Designing a minibinder for an L,D-TPase catalytic domain-containing protein

The target, an L,D-TPase catalytic domain-containing protein from Bacteroidota: MTVLRPGDTLIIPGPRQAAVLLEKMANTWLDLNIPAFELRIMEGDSLLHRIPVRVGKNEQEFLATAGHEVDLRTRTGEGIIYRVNRYPIFIDPVKGERFKFTKRDDRRSTLMPQIPWLEPVVDGKRYGQLIHPTTNPRTLGKAASNGCIGASEADAWRIYFYAPIGTKIKIRYDLSAINSAGDTLHYRDVYAPKKKKPKAKTSSSILPSASFSTQICQCDQYF

The starting binder: SKEKARELLIKAYKEQLKEFDEQEAEALKKASGEDKEEIREFYAEQTKEYDEEVLQGLKIIDRN

Structure prediction before any mutation:
Amino acid sequence: MTVLRPGDTLIIPGPRQAAVLLEKMANTWLDLNIPAFELRIMEGDSLLHRIPVRVGKNEQEFLATAGHEVDLRTRTGEGIIYRVNRYPIFIDPVKGERFKFTKRDDRRSTLMPQIPWLEPVVDGKRYGQLIHPTTNPRTLGKAASNGCIGASEADAWRIYFYAPIGTKIKIRYDLSAINSAGDTLHYRDVYAPKKKKPKAKTSSSILPSASFSTQICQCDQYF
Amino acid sequence: SKEKARELLIKAYKEQLKEFDEQEAEALKKASGEDKEEIREFYAEQTKEYDEEVLQGLKIIDRN
């Protein structure tokens, strides 16, 4: 069993540091540019952290958990973090079974990451596109999820630290940006239409008649 | 604006509470008698924690 080493810098804030931290959280916001695969933690116009992420696939699929076809692309919009789930429950979407352990598991090897999930509401809609950790860091920088925004475990803790309920979030789709040196960066259009016509491509009209609380991710938070 | 962010949070909060109620009702239909109390306790605790966090979120919005 491996524990954190004493040399790791874990800052437990004192009362003054806690007050400063609360003030910074009041001014922090999240900025996700989908084609850049990058979530920025901002304070006003200042960049605090640049986080590589995984975003949703450029696909539409029938999801058994939803009971209909779902557009798996991560959706754009402006809004807030409206929910933080500190005790996520992991359910295998194929078997419908809850699990607590991952990879190489016997009962005592490794718990699933108990890192809080964040749920945004953007443009007044709850798309179920959670911000959560991935145990497969090779998918960072790819459009490889069922709509959710994946980060490394360390970065998932960092996002949670800066983004309590009420934190502003902007999810955008900008194919170019200007870096600090003044250069124009160009990103691949990862959601470009495919040459083959996808069957039953449904623009995101998942309406109230669909299963309530459809999450794009296959994780579930109920018993 | 602060007002729009507050309205968005309150709307999302009400929708999430309705989801908790619906999830609890569905779980109770499937449960044996012994499990029902555990299910009710689970959703009561989820709601309590969520209520507290939404109150804190409203304070954060109001500070901006």

All structures and binding outcomes here are computed predictions, and none has been checked by experiment.

1. Does predicted binding go up, go down or stay flat after Y50L and E53W? Result: Down, sharply. On the binder's second helix, Y50 hydrogen-bonds to the backbone of target Y82 and rests against target R83 and I165, while E53 forms a salt bridge with target R86. Leucine lacks the hydroxyl and tryptophan the charge, so either edit could explain why the variant cannot be placed reliably.

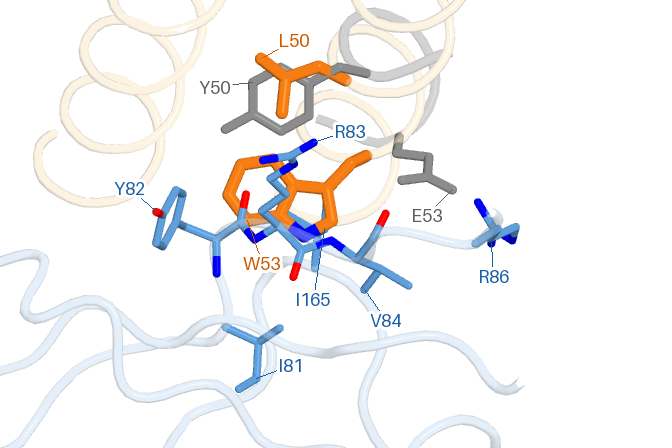
Y50L and E53W near target Y82, R83, R86 and I165, with old side chains gray, new ones orange and target residues blue. Throughout, dashed lines are the polar contacts of just the one model drawn; some don't hold up in repeat predictions, and the text doesn't count them.

2. How is the E19D variant predicted to bind, compared with the starting design? Result: More tightly, and it becomes the best design so far. This first-helix residue keeps its salt bridge with target R126, gives up contact with target S213, and the binder shifts. Perhaps the shorter acid allows a better seating while preserving the charge pair.

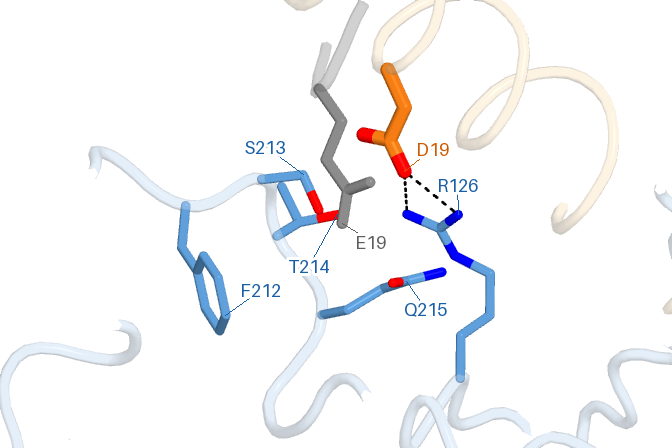
E19D near target R126, F212 and S213.

3. Is the variant with E53N and L55R an improvement over the best design so far? Result: No, it is a predicted step backward. N53 loses the salt bridge with target R86 and only grazes target V84 and I165, suggesting that asparagine is too short. Position 55, on the same helix, has no lasting contact as either residue, though its edit may still contribute.

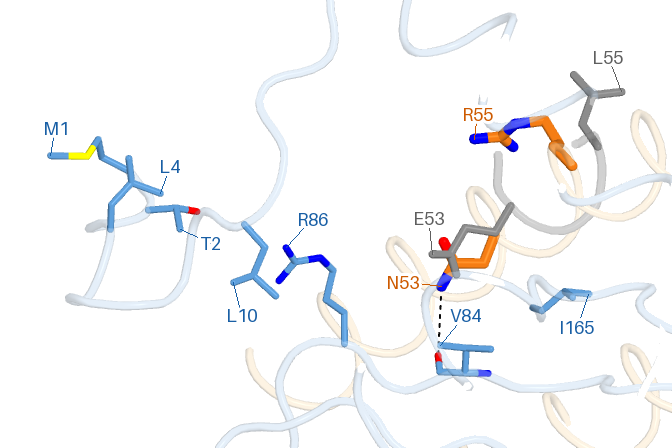
E53N and L55R, with target V84, R86 and I165.

4. Up, down or flat: where does predicted binding go after E53Q and R63A? Result: Up, and both edits are kept. Q53 trades the salt bridge for a hydrogen bond to the backbone of target V84 and still reaches target R86 and I165, so length may matter more here than charge. Near the second helix's end, A63 settles against target L22, which arginine only brushed, and binder I60 gains target M25. Either edit could be responsible.

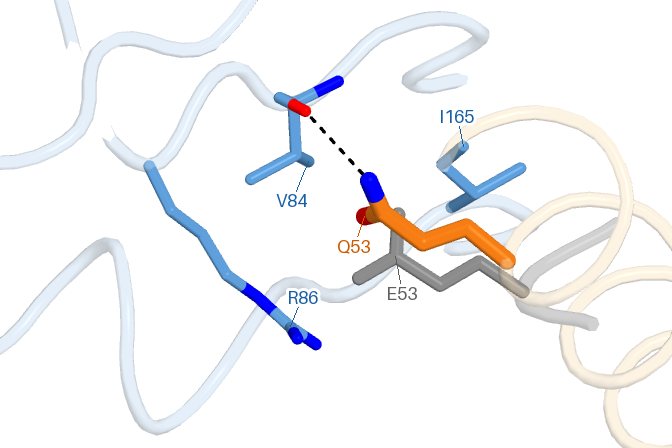
E53Q near target V84, R86 and I165.

5. How does the L9K variant compare with the best design so far? Result: It is predicted to bind far more weakly, and no dependable complex emerges. L9, on the first helix, nestles among target I80, Y82 and I165. Burying a charge in that hydrophobic patch is probably too costly.

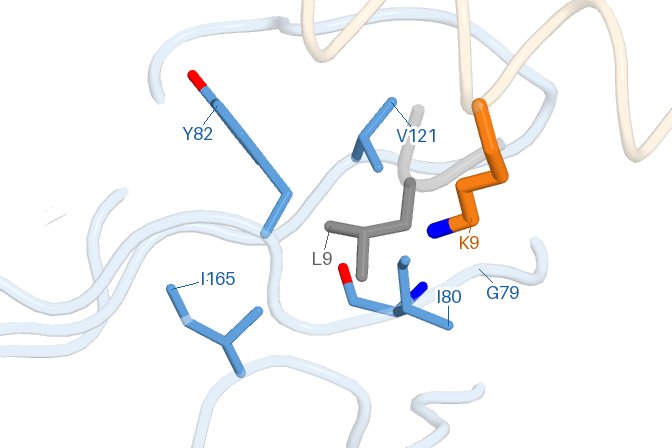
L9K near target I80, Y82 and I165.

6. Do I61S and N64W improve on the best design so far? Result: No, the prediction is much worse. S61, late in the second helix, loses isoleucine's contact with target G166. At the binder's tip, W64 still touches target A26 but lacks asparagine's hydrogen bond to its backbone. Binder I60 also leaves target L22. New contacts from binder E49 to target R86 and Y87 apparently cannot offset this loosened end.

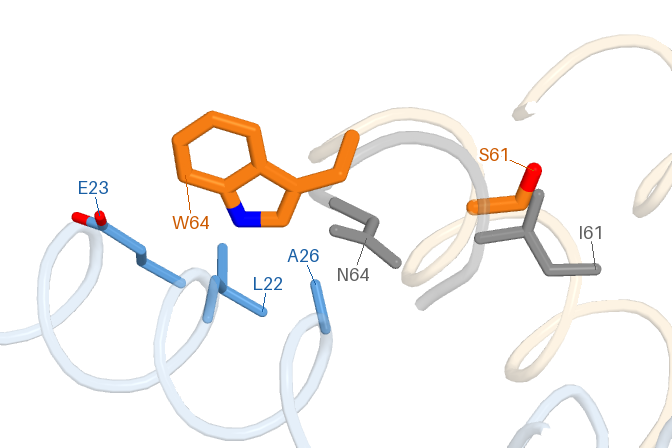
I61S and N64W, with target L22, E23 and A26.

7. After L8I and A12V, is predicted binding up, down or flat? Result: Up, and the pair is carried forward. On the first helix, I8 leaves target G79 and I80, keeps V121 and reaches G124. V12 extends alanine's contact with target Y82 to V121 and R126, and binder K11 gains a hydrogen bond to the backbone of target G124. The branched side chains plausibly fill this surface better, though their contributions cannot be separated.

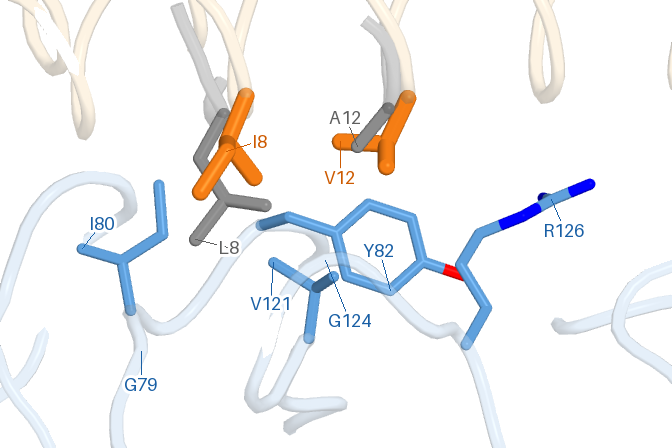
L8I and A12V near target Y82, V121, G124 and R126.

8. How does the variant with L9Y and D19M bind relative to the best design so far? Result: Far more weakly in the prediction, with no trustworthy placement. Tyrosine may be too bulky for leucine's niche among target I80, Y82 and I165, and methionine cannot replace aspartate's salt bridge with target R126. Either change might be enough.

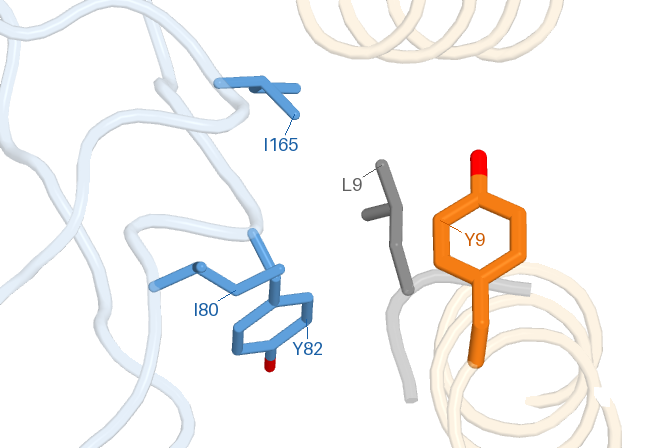
L9Y near target I80, Y82 and I165.

9. Is the variant with D19F and Q23K an improvement? Result: No, it is a large predicted step backward, and the binding arrangement is uncertain. Phenylalanine removes the acid paired with target R126. Q23, one turn along the first helix, has no regular partner to lose, which points toward D19F without isolating it.

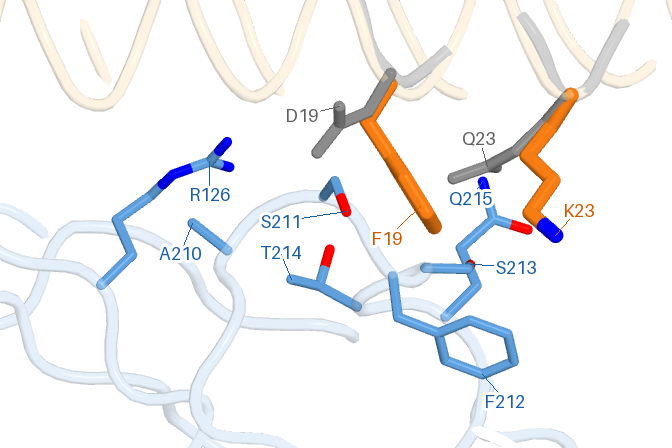
D19F and Q23K near target R126, F212 and S213.

10. Does I60L send predicted binding up, down or neither? Result: Neither, so I60 stays. On the second helix, isoleucine lies against target L22, M25 and P164, whereas leucine meets M25, A26 and G166. This patch seems to accept either hydrophobic shape.

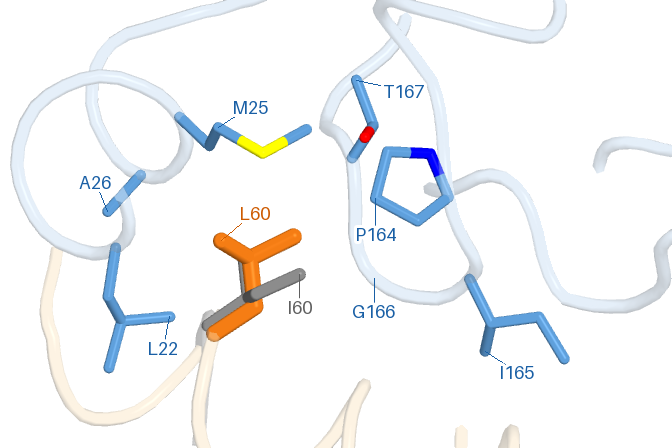
I60L near target L22, M25, A26, P164 and G166.

11. How does the variant with Y43Q, Q53F and G57Y compare with the best design so far? Result: Its predicted binding is far weaker, with no convincing complex. All these edits lie on the second helix, where Y43 has no stable target contact. Phenylalanine cannot make Q53's hydrogen bond to the backbone of target V84. G57 sits close to target I165 and G166, where a tyrosine ring may not fit.

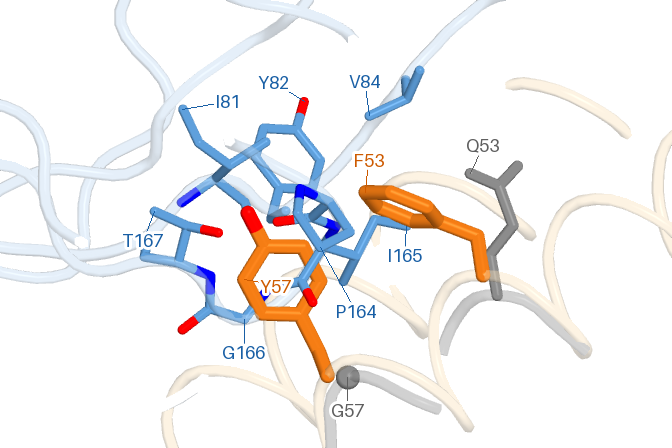
Q53F and G57Y near target V84, I165 and G166.

12. Are Q16V and Y43R an improvement on the best design so far? Result: No, they are a predicted setback. Q16, on the first helix, leans on target R83 and hydrogen-bonds to target R126, while the shorter, nonpolar valine meets target Y82 instead. Binder K11 loses its bond to target G124, although binder I60 gains target G166. Position 43 stays unengaged, making Q16V the likelier cause.

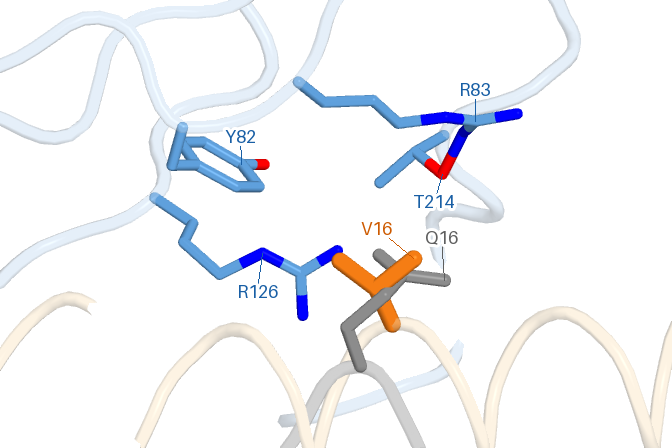
Q16V near target Y82, R83 and R126.

13. Up, down or flat: what is predicted for I8L, D19N and I61A together? Result: Far down, and the model cannot settle on a placement. I8L restores the starting residue beside target V121, and alanine shrinks the side chain touching target G166. Asparagine keeps aspartate's size but removes the charge facing target R126. That fits a need for an acid at 19, but the other edits prevent a clean test.

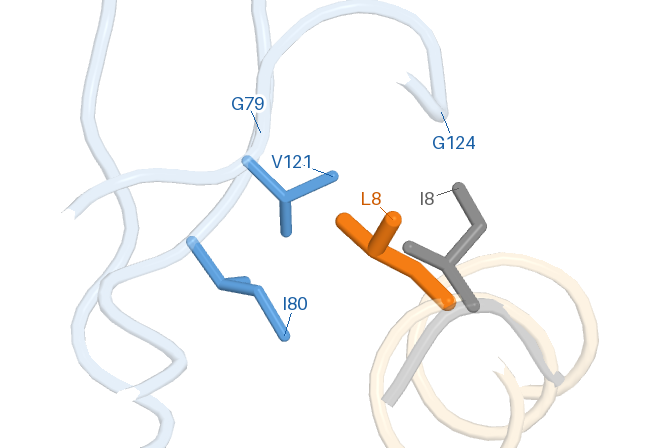
I8L near target I80, V121 and G124.

14. How does the E15Q variant bind compared with the best design so far? Result: About equally well in the prediction, so E15 remains. On the first helix, glutamine replaces the salt bridge to target R126 with a hydrogen bond and still lies against it. Binder K11's bond to target G124 disappears. Neither that bond nor the charge at 15 appears essential.

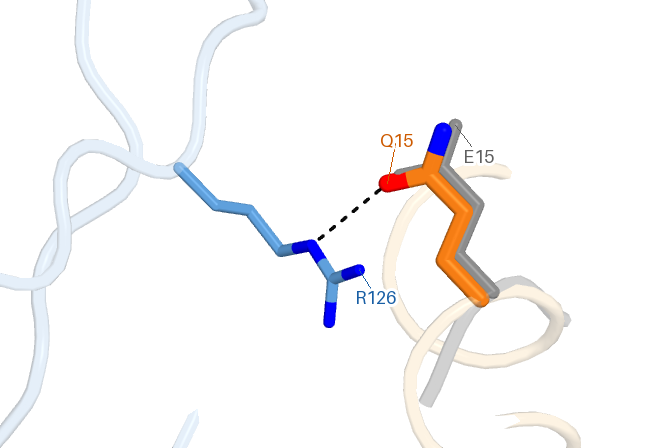
E15Q beside target R126.

15. Is the variant with Q16N and Y43W an improvement? Result: No, it is predicted to be much worse. N16 keeps a hydrogen bond to target R126 but, like valine, exchanges target R83 for Y82. Glutamine's reach may therefore matter, although position 43 changes in both variants. W43 finds no lasting partner, and the contacts do not explain the size of the drop.

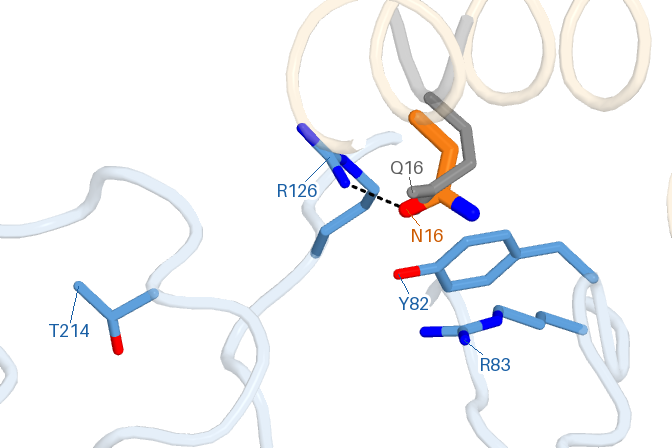
Q16N near target Y82, R83 and R126.

16. Is predicted binding up, down or flat after A5N, F42I and N64Q? Result: Up, and all are carried forward. N5, early in the first helix, firms up alanine's faint contact with target I80. Position 42, on the second helix, is unengaged before and after. Q64 exchanges hydrogen bonds to target K168 and the A26 backbone for one to the G166 backbone, while resting against A26 and K168. Binder D19 gains target F212, and binder I60 loses target L22. The helix and tip may both fit more snugly, but no edit is tested alone.

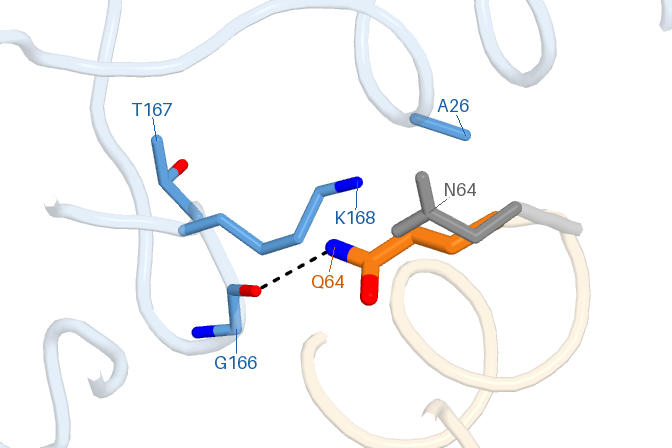
N64Q near target A26, G166 and K168.

17. How does the variant with E22I, Q46S and Q64L compare with the best design so far? Result: It is predicted to bind more weakly. Binder E22, on the first helix, and Q46, on the second, only skim target F212 and R83 respectively, and their replacements make no sustained contact. L64 keeps target A26 but loses K168 and the bond to the G166 backbone. That polar loss may outweigh new contacts from binder K59 and I60 to target L22, and from I60 to A26.

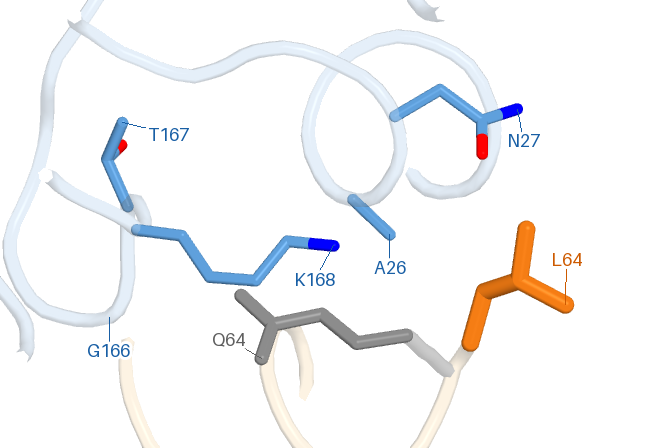
Q64L near target A26, G166 and K168.

18. Is the E49M variant an improvement over the best design so far? Result: No, it is predicted to be on par, and E49 stays. Methionine gives up the second helix's salt bridge with target R86, and binder D19 loses target F212. Both contacts appear dispensable, perhaps because water competes for the charge pair.

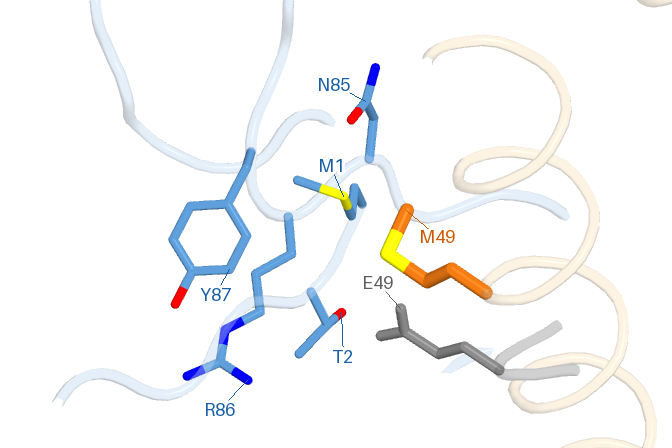
E49M near target R86 and Y87.

The best design overall is variant 16, which carries A5N, L8I, A12V, E19D, F42I, E53Q, R63A and N64Q. Its interface is modelled with confidence, and its predicted binding is far better than the starting design's.

The final binder: SKEKNREILIKVYKEQLKDFDEQEAEALKKASGEDKEEIREIYAEQTKEYDEQVLQGLKIIDAQ

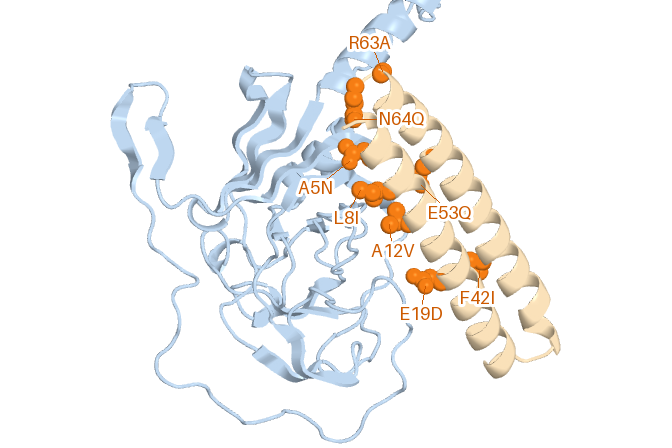
The final complex, with the target pale blue, the binder pale orange and side chains that differ from the start as orange spheres.

What does this target want from a binder? On the first helix, the predictions favor compact hydrophobic side chains, I8, L9 and V12, over the patch formed by target I80, Y82, V121 and I165. They favor a short acid at 19 facing target R126 and glutamine at 16 reaching target R83, while position 15 accepts an acid or its amide.

On the second helix and tip, they favor Y50, Q53 and Q64, which hydrogen-bond to the target backbone at Y82, V84 and G166 respectively. Isoleucine or leucine at 60, isoleucine at 61 and alanine at 63 suit the surface around target L22, M25 and G166. Salt bridges to target R86 appear optional.

The clearest thing to avoid is lysine at 9. With less certainty, because those edits come in combinations, the predictions also disfavor losing the charge at 19, shortening 16, 53 or 61, putting aromatic rings at 9, 53 or 57, and replacing the polar side chains at 50 and 64 with hydrophobic ones.